# Dressing a groove of IraD/Gp25-like domain: a notebook of binder swaps

The surface covered here is a mixed one. Greasy side chains form its middle, a flexible loop supplies exposed backbone at one edge, and acidic residues are scattered around the rim. It belongs to an IraD/Gp25-like domain-containing protein, and the binder is an 82-residue minibinder.

Target sequence: MTGLNDTDIRLTDAWELTRAADGDAPLCSGLDCLYQNIILEALTQPGDLFYDAAFGWGLYDFIQSEDGDLVRLEIAQRARLGLQRREVIVPESIEVEVSFSDDVFRLWCSFQFTDEESPRELNVVVSAVDVEVITV

Starting binder sequence: GPFRINGEPAGHYRLNLLQLHRLFLNMPPEVQERFKRAFLAAGPDAVVYLEDLEEDGTITITLRAPDRVETFTFRPRRRRRR

The predicted pose of the binder on its target:
Amino acid sequence: MTGLNDTDIRLTDAWELTRAADGDAPLCSGLDCLYQNIILEALTQPGDLFYDAAFGWGLYDFIQSEDGDLVRLEIAQRARLGLQRREVIVPESIEVEVSFSDDVFRLWCSFQFTDEESPRELNVVVSAVDVEVITV
Amino acid sequence: GPFRINGEPAGHYRLNLLQLHRLFLNMPPEVQERFKRAFLAAGPDAVVYLEDLEEDGTITITLRAPDRVETFTFRPRRRRRR
């Protein structure tokens, strides 16, 4: 399956390029590369990539939003649609929940890649000032 | 010596679209503007190469088209951690 074995340059937790000790760029491949790409999309506002303007979940639309059923639904739908578009994700495995606590929206996603037995999780916090992915 | 990707020297490593997404989003804003102008001016035949990644994290990329070559050297901007 195309996309499951894509190779990409691995970024650090601070989203920086680094050099491995042997002088090579560290790489990620397979499902970890796809997972990094999903995280990148979750953090991207459509239009930020001038050559691929549709890329991104658009979660920055919700910074400074007040809590409400419609806002929670829209956040959840952005994530669900973003995950559903990817051929490598089992559509029936997608779970998305949005809650609000401590003045931030908390988006939790679970999804399973077709070639992986266990689901992956993604946690996103939408605060008044930023959109962040949290590693649990 | 030159850094390597997949065991090959990195000079002239052609970036694919997903790699370019990642690099572009992490360019400092002023580099993003310069790159955008150059990329649009170069047209649909433009190719972007990763030329070097220094030990301090400095990146050098080259945009190539039939009539032009433009080089960009920058430190990726920090994203929030955790």

Everything below, structures and binding effects alike, is computed rather than measured, and may be wrong.

On the target, L49, F50, Y51 and F55 make up much of the greasy middle, with L17 and L27 further out. The loop from R19 to A25 offers backbone, and D24, D48 and D130 bring negative charge. The starting binder lays its first loop (G1, F3, R4) along R19 to A25. Its first helix places L17 and L20 on Y51, H21 on L49 and F55, and F24 on F50. F35, K36, F39 and L40 of the second helix also meet F50, while L53, on a strand, rests on L17, T18 and R19. An arginine-rich tail ends the chain.

Each variant is compared with the parent, meaning the best design so far.

## R4->T

R4 sits in the binder's first loop. Its backbone hydrogen-bonds with the backbone of target G23 and A25, and its long side chain lies against D24.

The modeled complex suggests that R4->T, versus the parent, tightens binding to the target. T4 keeps both backbone pairings and adds a hydrogen bond to D24. Nearby, binder N6 now pairs with the backbone of A25 and Y13 reaches L27. A short polar side chain probably suits D24 better here than a long charged one. T4 is carried forward into the new parent.

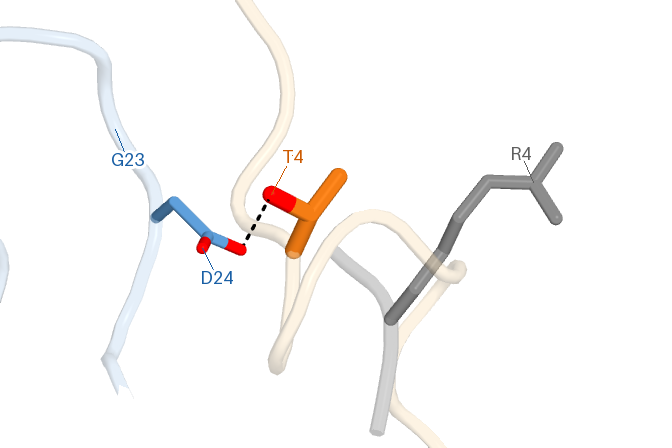
Close-up of R4->T beside target G23 and D24, with the old side chain gray, the new one orange and the target's residues blue. The close-ups each come from a single predicted structure, whose polar contacts are dashed; the text follows the consensus of the predictions, so the two can differ.

## P2->G with I5->H

Both swaps fall in the first loop. P2 only grazes target R19 and G23. I5 hydrogen-bonds to D24 through its backbone and rests its side chain on L27.

For the P2->G, I5->H variant, we'd expect binding to be weaker than the parent's. The model cannot settle on a placement for it, so no new contacts can be read. Histidine is more polar than isoleucine, which may suit L27 less well, but the two swaps are not separated. The parent stays.

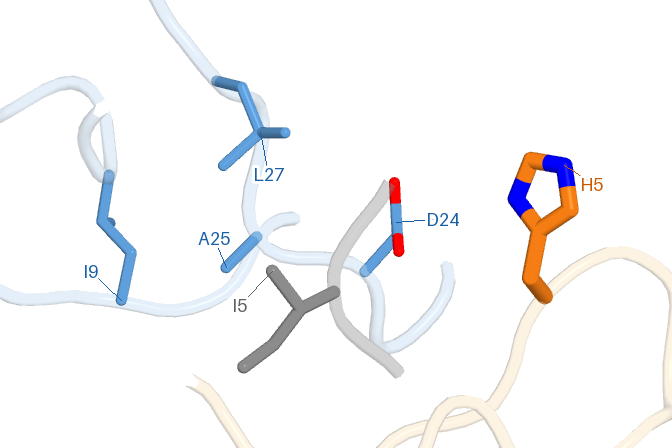
Close-up of I5->H, the variant laid onto the parent's pose, with target I9, D24, A25 and L27.

## L17->K with R81->K

L17 opens the face of helix 1 that meets target Y51. R81, in the tail, lightly brushes V129 and D130.

Scored the L17->K, R81->K variant; predicted verdict inconsequential. K17 still rests on Y51, and its backbone hydrogen-bonds there too. K81 has no lasting contact. Lysine's carbon chain can probably cover the tyrosine much as leucine does. The parent is unchanged.

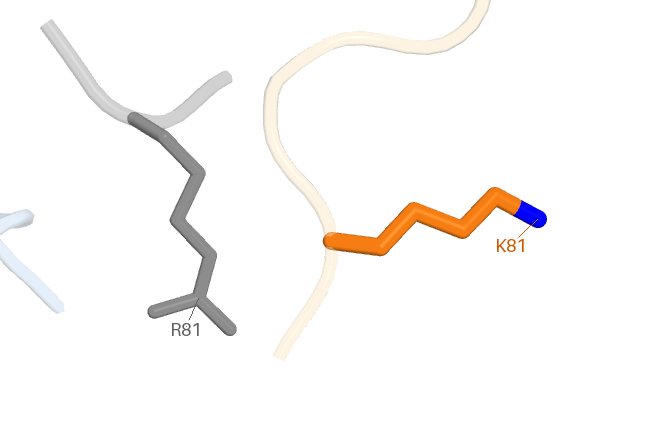
Close-up of R81->K, the old binder laid onto the new pose, with no target residue close enough to be drawn.

## I5->H with E54->I and R80->T

I5 again provides a backbone hydrogen bond to D24 and packing on L27. E54, at the end of the strand, skims R19. R80, in the tail, has no stable partner on the target.

The affinity of the I5->H, E54->I, R80->T variant, set against the parent, is predicted to come out behind. Its pose is too uncertain to show what the new residues touch. Polar histidine replacing a greasy residue beside L27 is one plausible contributor, as is the loss of E54's negative charge near R19. The parent stays.

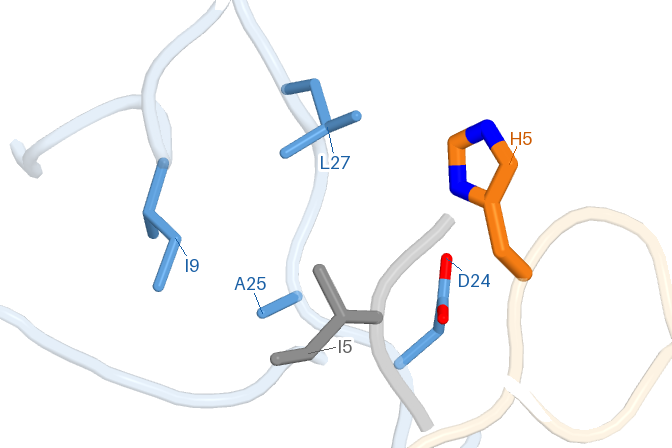
Close-up of I5->H, the variant laid onto the parent's pose, with target I9, D24, A25 and L27.

## G7->Q with K36->R and R81->L

G7 hydrogen-bonds to target D24 through its backbone. K36 lies on F50 from helix 2, and R81 grazes V129 and D130.

According to the prediction, G7->Q, K36->R and R81->L together make the binder worse at holding the target. No trustworthy arrangement emerges for the variant. Glutamine adds a side chain where glycine has none, so crowding near D24 is possible, though nothing here isolates it. The parent stays.

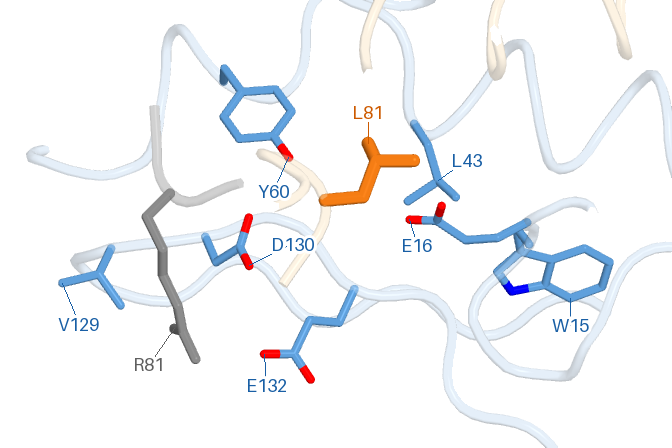
Close-up of R81->L, the variant laid onto the parent's pose, with target W15, E16, L43, Y60, V129, D130 and E132.

## K36->F with L53->Q

K36 covers part of target F50. L53, on the strand, packs against T18 and R19 and hydrogen-bonds to R19 through its backbone.

K36->F, L53->Q variant vs. the parent (predicted binding): large advantage to the parent. The model gives no dependable position for either new side chain. Glutamine puts a polar group where leucine offered a greasy one, a likely cost, but the effect of F36 cannot be told apart from it. The parent stays.

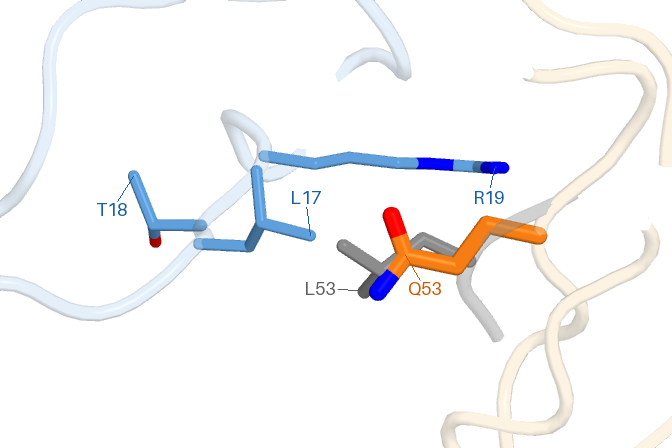
Close-up of L53->Q with target L17, T18 and R19.

## L18->F

L18, on helix 1, touches target N37 and F55.

The modeled complex suggests that L18->F, versus the parent, does not change binding to the target. F18 keeps N37 but lets go of F55. One greasy side chain has replaced another, which may be why so little moves. The parent keeps L18.

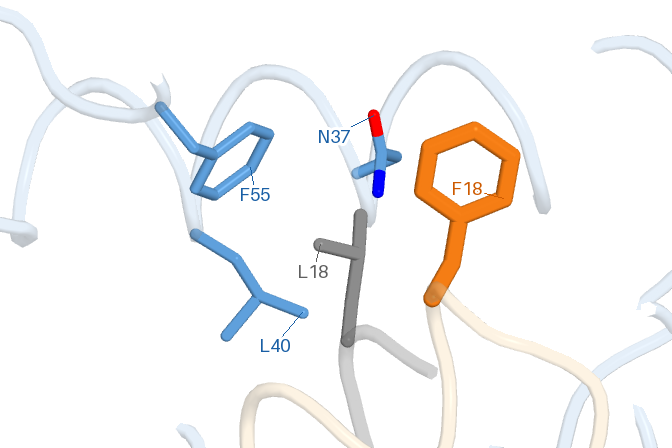
Close-up of L18->F with target N37, L40 and F55.

## K36->L with R80->E and R82->I

K36 rests on F50. In the tail, R80 has no settled contact, and R82 lightly touches D48, I63 and V129.

For the K36->L, R80->E, R82->I variant, we'd expect binding to be much weaker than the parent's. Its pose remains unresolved. The tail has lost two positive charges and gained a negative one in a region where the target shows acids such as D48 and D130, so weaker charge attraction is a reasonable suspicion. The share due to L36 is unknown. The parent stays.

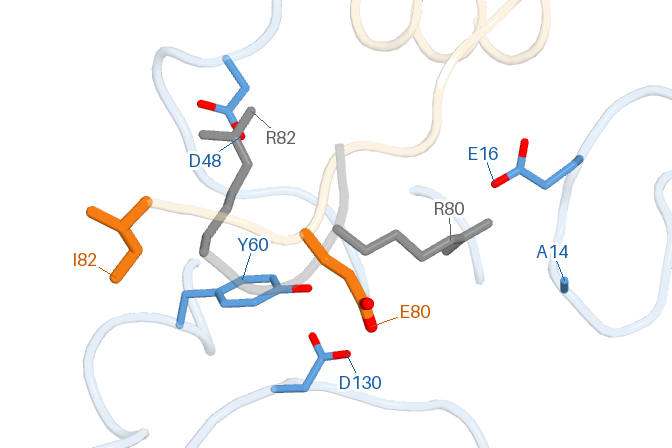
Close-up of R80->E and R82->I, the variant laid onto the parent's pose, with target A14, E16, D48, Y60 and D130.

## F3->W with L25->Y and L53->V

F3 packs on target R19 and A25 from the first loop. L25 meets D48 from helix 1. L53 covers T18 and R19, with its backbone bonded to R19.

Scored the F3->W, L25->Y, L53->V variant; predicted verdict strongly detrimental. The complex is not modeled firmly enough to list new contacts. Three contact residues change size at once: two grow, and valine is smaller than leucine. A poorer fit is likely, but its source is unclear. The parent stays.

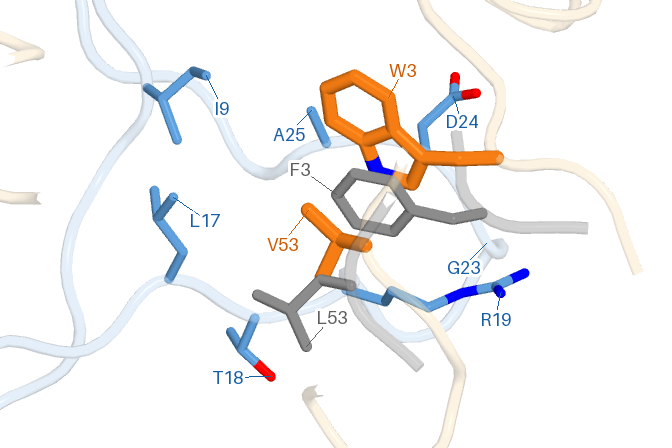
Close-up of F3->W and L53->V with target I9, L17, T18, R19, G23, D24 and A25.

## I5->T with Q19->S and L53->H

I5 bonds to D24 through its backbone and packs on L27. Q19, on helix 1, lies against D8. L53 sits on T18 and R19, where its backbone also bonds.

The affinity of the I5->T, Q19->S, L53->H variant, set against the parent, is predicted to come out far behind. Where the replacements would sit is left open. Two greasy contact residues become polar and a third contact residue gets shorter, so lost packing is the likely theme. The parent stays.

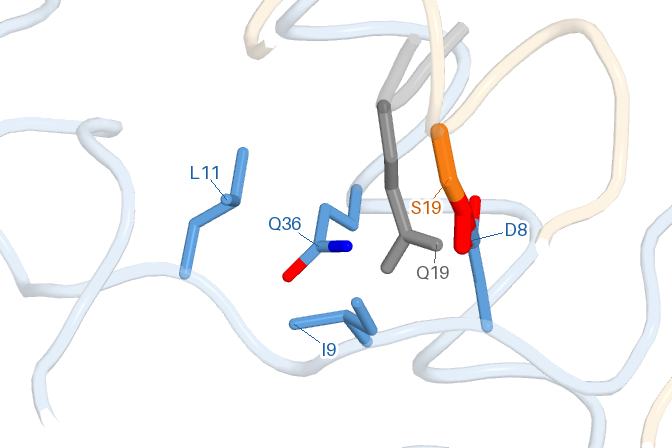
Close-up of Q19->S with target D8, I9, L11 and Q36.

## R81->P

R81 skims target V129 and D130 from the tail.

According to the prediction, R81->P makes the binder no better or worse at holding the target. P81 settles against V129. A small greasy contact has probably made up for the lost charge at a position that had little grip to begin with. The parent keeps R81.

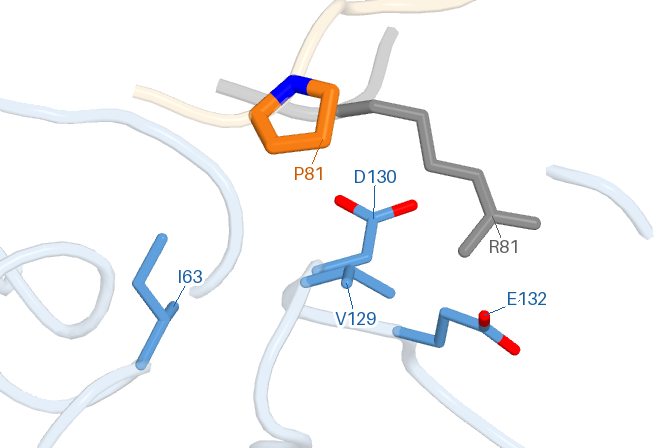
Close-up of R81->P with target I63, V129, D130 and E132.

## F24->M with L53->K

F24 stacks its bulk on target F50 from helix 1. L53 packs on T18 and R19 and bonds to R19 through its backbone.

F24->M, L53->K variant vs. the parent (predicted binding): large advantage to the parent. The binding pose is again unreliable. K53 would bring positive charge toward the positively charged R19, a probable penalty, while methionine gives up an aromatic ring near F50. The two effects cannot be divided. The parent stays.

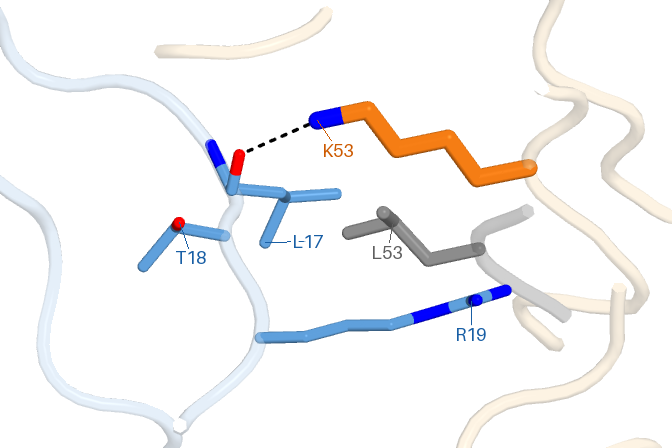
Close-up of L53->K with target L17, T18 and R19.

## H21->I with K36->V and E55->W

H21, on helix 1, packs on target L49 and Y51 and bonds to Y51 through its backbone. K36 lies on F50. E55, in the loop after the strand, just reaches R19.

The modeled complex suggests that H21->I, K36->V and E55->W together, versus the parent, tighten binding to the target. I21 keeps the backbone bond and L49, and now meets F55. V36 stays on F50. W55 spreads over R19, A21 and G23. F24 gains L49, though L40 leaves F50. More greasy surface against a greasy patch is the likely benefit, with credit shared among the three. All three join T4 in the new parent.

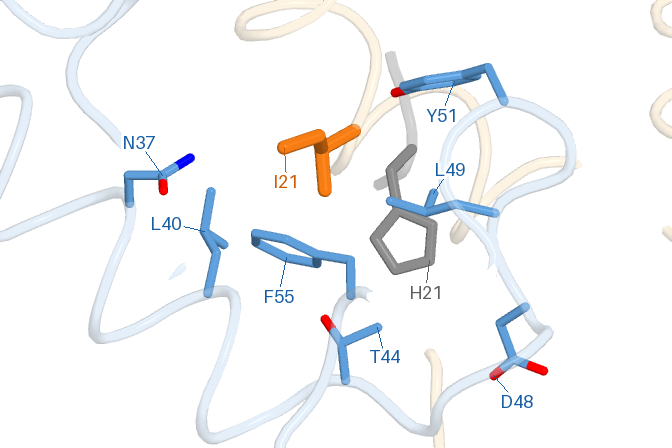
Close-up of H21->I with target N37, L40, T44, D48, L49, Y51 and F55.

## T4->R with R80->N and R81->N

T4 hydrogen-bonds to target D24 and pairs with the backbone of A25. R80 skims Y60 and D130, and R81 has no steady contact.

For the T4->R, R80->N, R81->N variant, we'd expect binding to be weaker than the parent's. R4 now bonds to the backbone of D22, lies on D24 and pairs with the backbone of G23 and A25. N80 only grazes V129, N81 holds nothing, and R82 gains a salt bridge with D48. The direction agrees with the earlier single swap at position 4, and the lost tail charge may add to it. The parent stays.

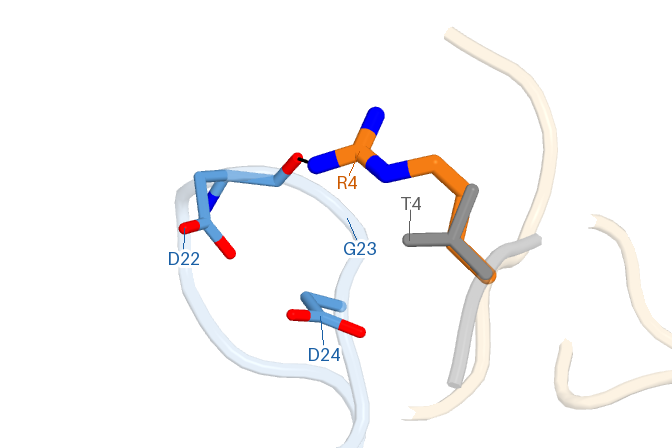
Close-up of T4->R with target D22, G23 and D24.

## R22->Y with N26->K

R22, on helix 1, packs on target L11 and its side chain bonds to the backbone of W15. N26, further along the helix, has no steady contact.

Scored the R22->Y, N26->K variant; predicted verdict strongly beneficial. Y22 packs on L11, E16, L17 and L40, and its side chain bonds to the backbone of L17. K26 still touches nothing firmly. Neighboring L18 gains T2, D6 and C33, while I5 leaves L27 and L23 leaves L17. Tyrosine can pair greasy contact with a polar bond, which probably helps, though the swaps were not tested apart. Both are carried forward.

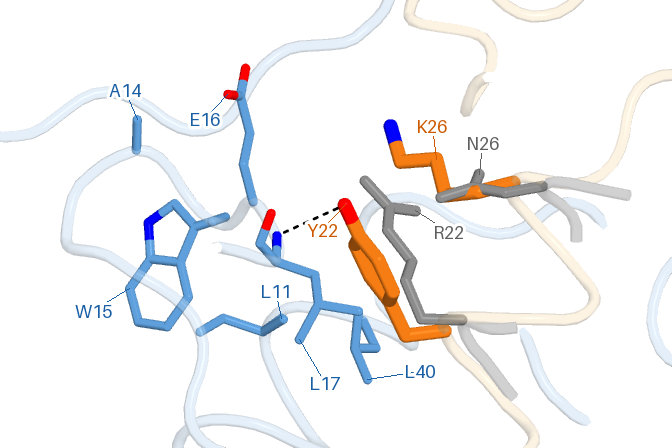
Close-up of R22->Y and N26->K with target L11, A14, W15, E16, L17 and L40.

## N6->D with L53->I

N6 bonds to target D24 and A25 through its backbone and packs on L27. L53 covers L17, T18 and R19, with a backbone bond to R19.

The affinity of the N6->D, L53->I variant, set against the parent, is predicted to come out even. D6 keeps every contact N6 had. I53 holds L17, R19 and the backbone bond, but drops T18. Binder D52 gains a salt bridge with R19. Isoleucine is about as greasy as leucine, which fits the small effect. The parent stays.

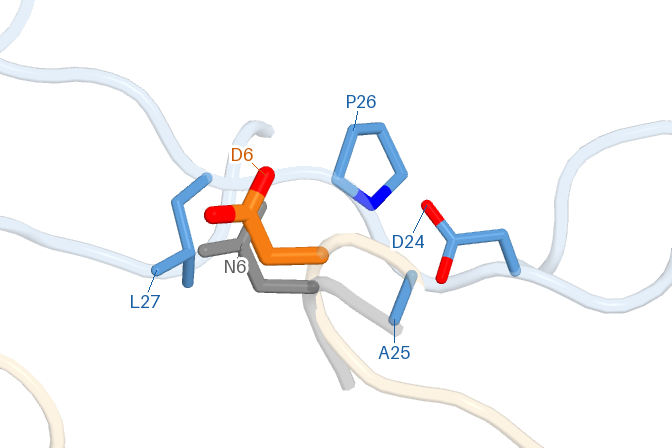
Close-up of N6->D with target D24, A25, P26 and L27.

## L23->F with R79->K

L23, on helix 1, grazes target L17. R79, in the tail, grazes V129 and D130.

According to the prediction, L23->F and R79->K together make the binder worse at holding the target. Yet F23 packs on L17, and K79 forms a salt bridge with D130. Against these gains, L18 loses T2, D6 and D8. That loss may matter, but the contacts alone do not settle the result. The parent stays.

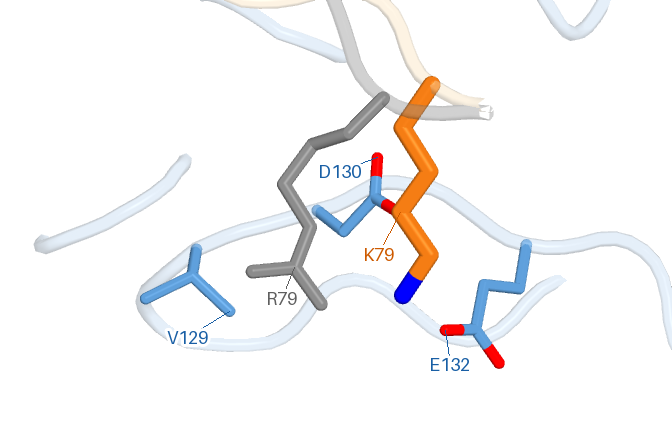
Close-up of R79->K with target V129, D130 and E132.

## T4->N with R80->L

T4 bonds to target D24 and pairs with the backbone of G23 and A25. R80 now packs on Q45 and Y60 and forms a salt bridge with D48.

T4->N, R80->L variant vs. the parent (predicted binding): advantage to the parent. N4 touches D24 and bonds to it through its backbone, but pairs only with A25. L80 moves to L43, and R81 takes over the salt bridge with D48. G1 loses its bond to R19. Leucine cannot supply the charge that R80 offered D48, though R81's replacement bridge leaves the cause uncertain. The parent stays.

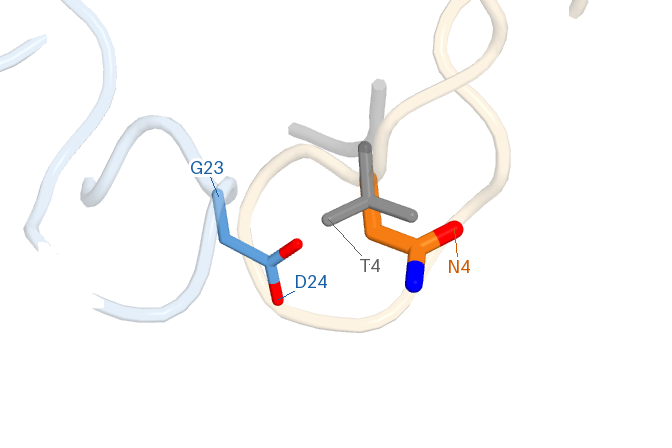
Close-up of T4->N with target G23 and D24.

## N6->D with Y13->F and Y49->F

N6 bonds to D24 and A25 through its backbone and packs on L27. Y13 also packs on L27, and Y49, on the strand, has no steady contact.

The modeled complex suggests that N6->D, Y13->F and Y49->F together, versus the parent, do not change binding to the target. D6 and F13 keep the old contacts, F49 still has none, and only L18's touch on C33 disappears. Y13's ring, which F13 retains, probably matters more at L27 than its hydroxyl. The parent stays.

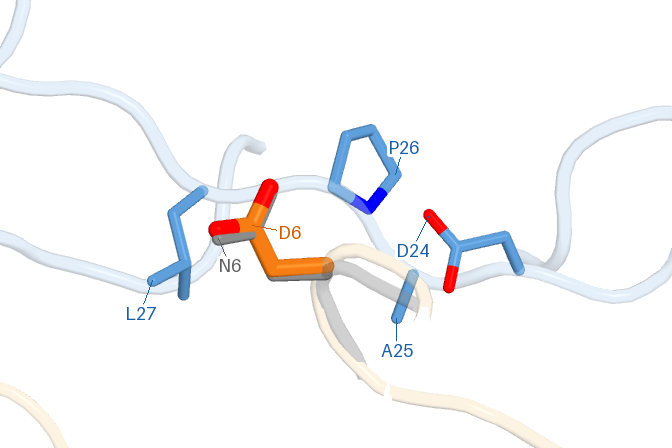
Close-up of N6->D with target D24, A25, P26 and L27.

## The best design

The overall best is the parent that emerged from R22->Y with N26->K. It carries R4->T, H21->I, R22->Y, N26->K, K36->V and E55->W, and is predicted to bind far more strongly than the starting design.

Final binder sequence: GPFTINGEPAGHYRLNLLQLIYLFLKMPPEVQERFVRAFLAAGPDAVVYLEDLEWDGTITITLRAPDRVETFTFRPRRRRRR

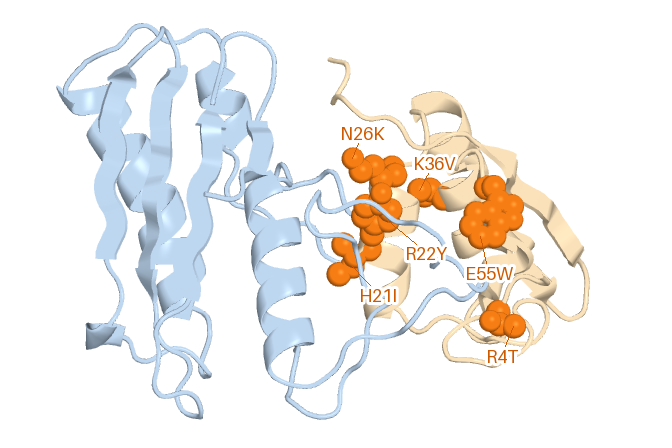
The whole final complex, with the target pale blue, the binder pale orange and the side chains that differ from the start shown as orange spheres.

## What this target wants from a binder

The predictions favor a first loop that follows the target's R19 to A25 edge, using its own backbone for many of the bonds. Position 4 has the clearest lesson: threonine beats arginine when that swap is made alone. Asparagine fared worse there too, but only alongside a tail change. I5 looks best left greasy, since histidine and threonine appeared only in weaker variants. Position 6 accepts asparagine or aspartate.

Helix 1 needs greasy side chains toward L49, F50, Y51 and F55. I21 and F24 fit that need, while position 17 tolerates lysine. At position 22, an aromatic residue with a polar group looks favorable, subject to its untested split from K26.

L53 deserves protection. Glutamine, histidine, lysine and even the smaller valine all appeared in much weaker variants, always with other swaps, whereas isoleucine came out even. Position 36 gives no simple rule: valine belongs to a successful trio, but arginine, phenylalanine and leucine all sat in weaker combinations. W55 is promising over R19 and G23, again as part of that trio.

In the tail, the predictions lean toward keeping positive charge near the target's acids, especially R80 by D48 and R78 by E16. Position 81 is more forgiving, as proline alone changed nothing. What to avoid, then, is polar or charged side chains at I5 and L53, a long side chain at position 4, and stripping several tail arginines at once.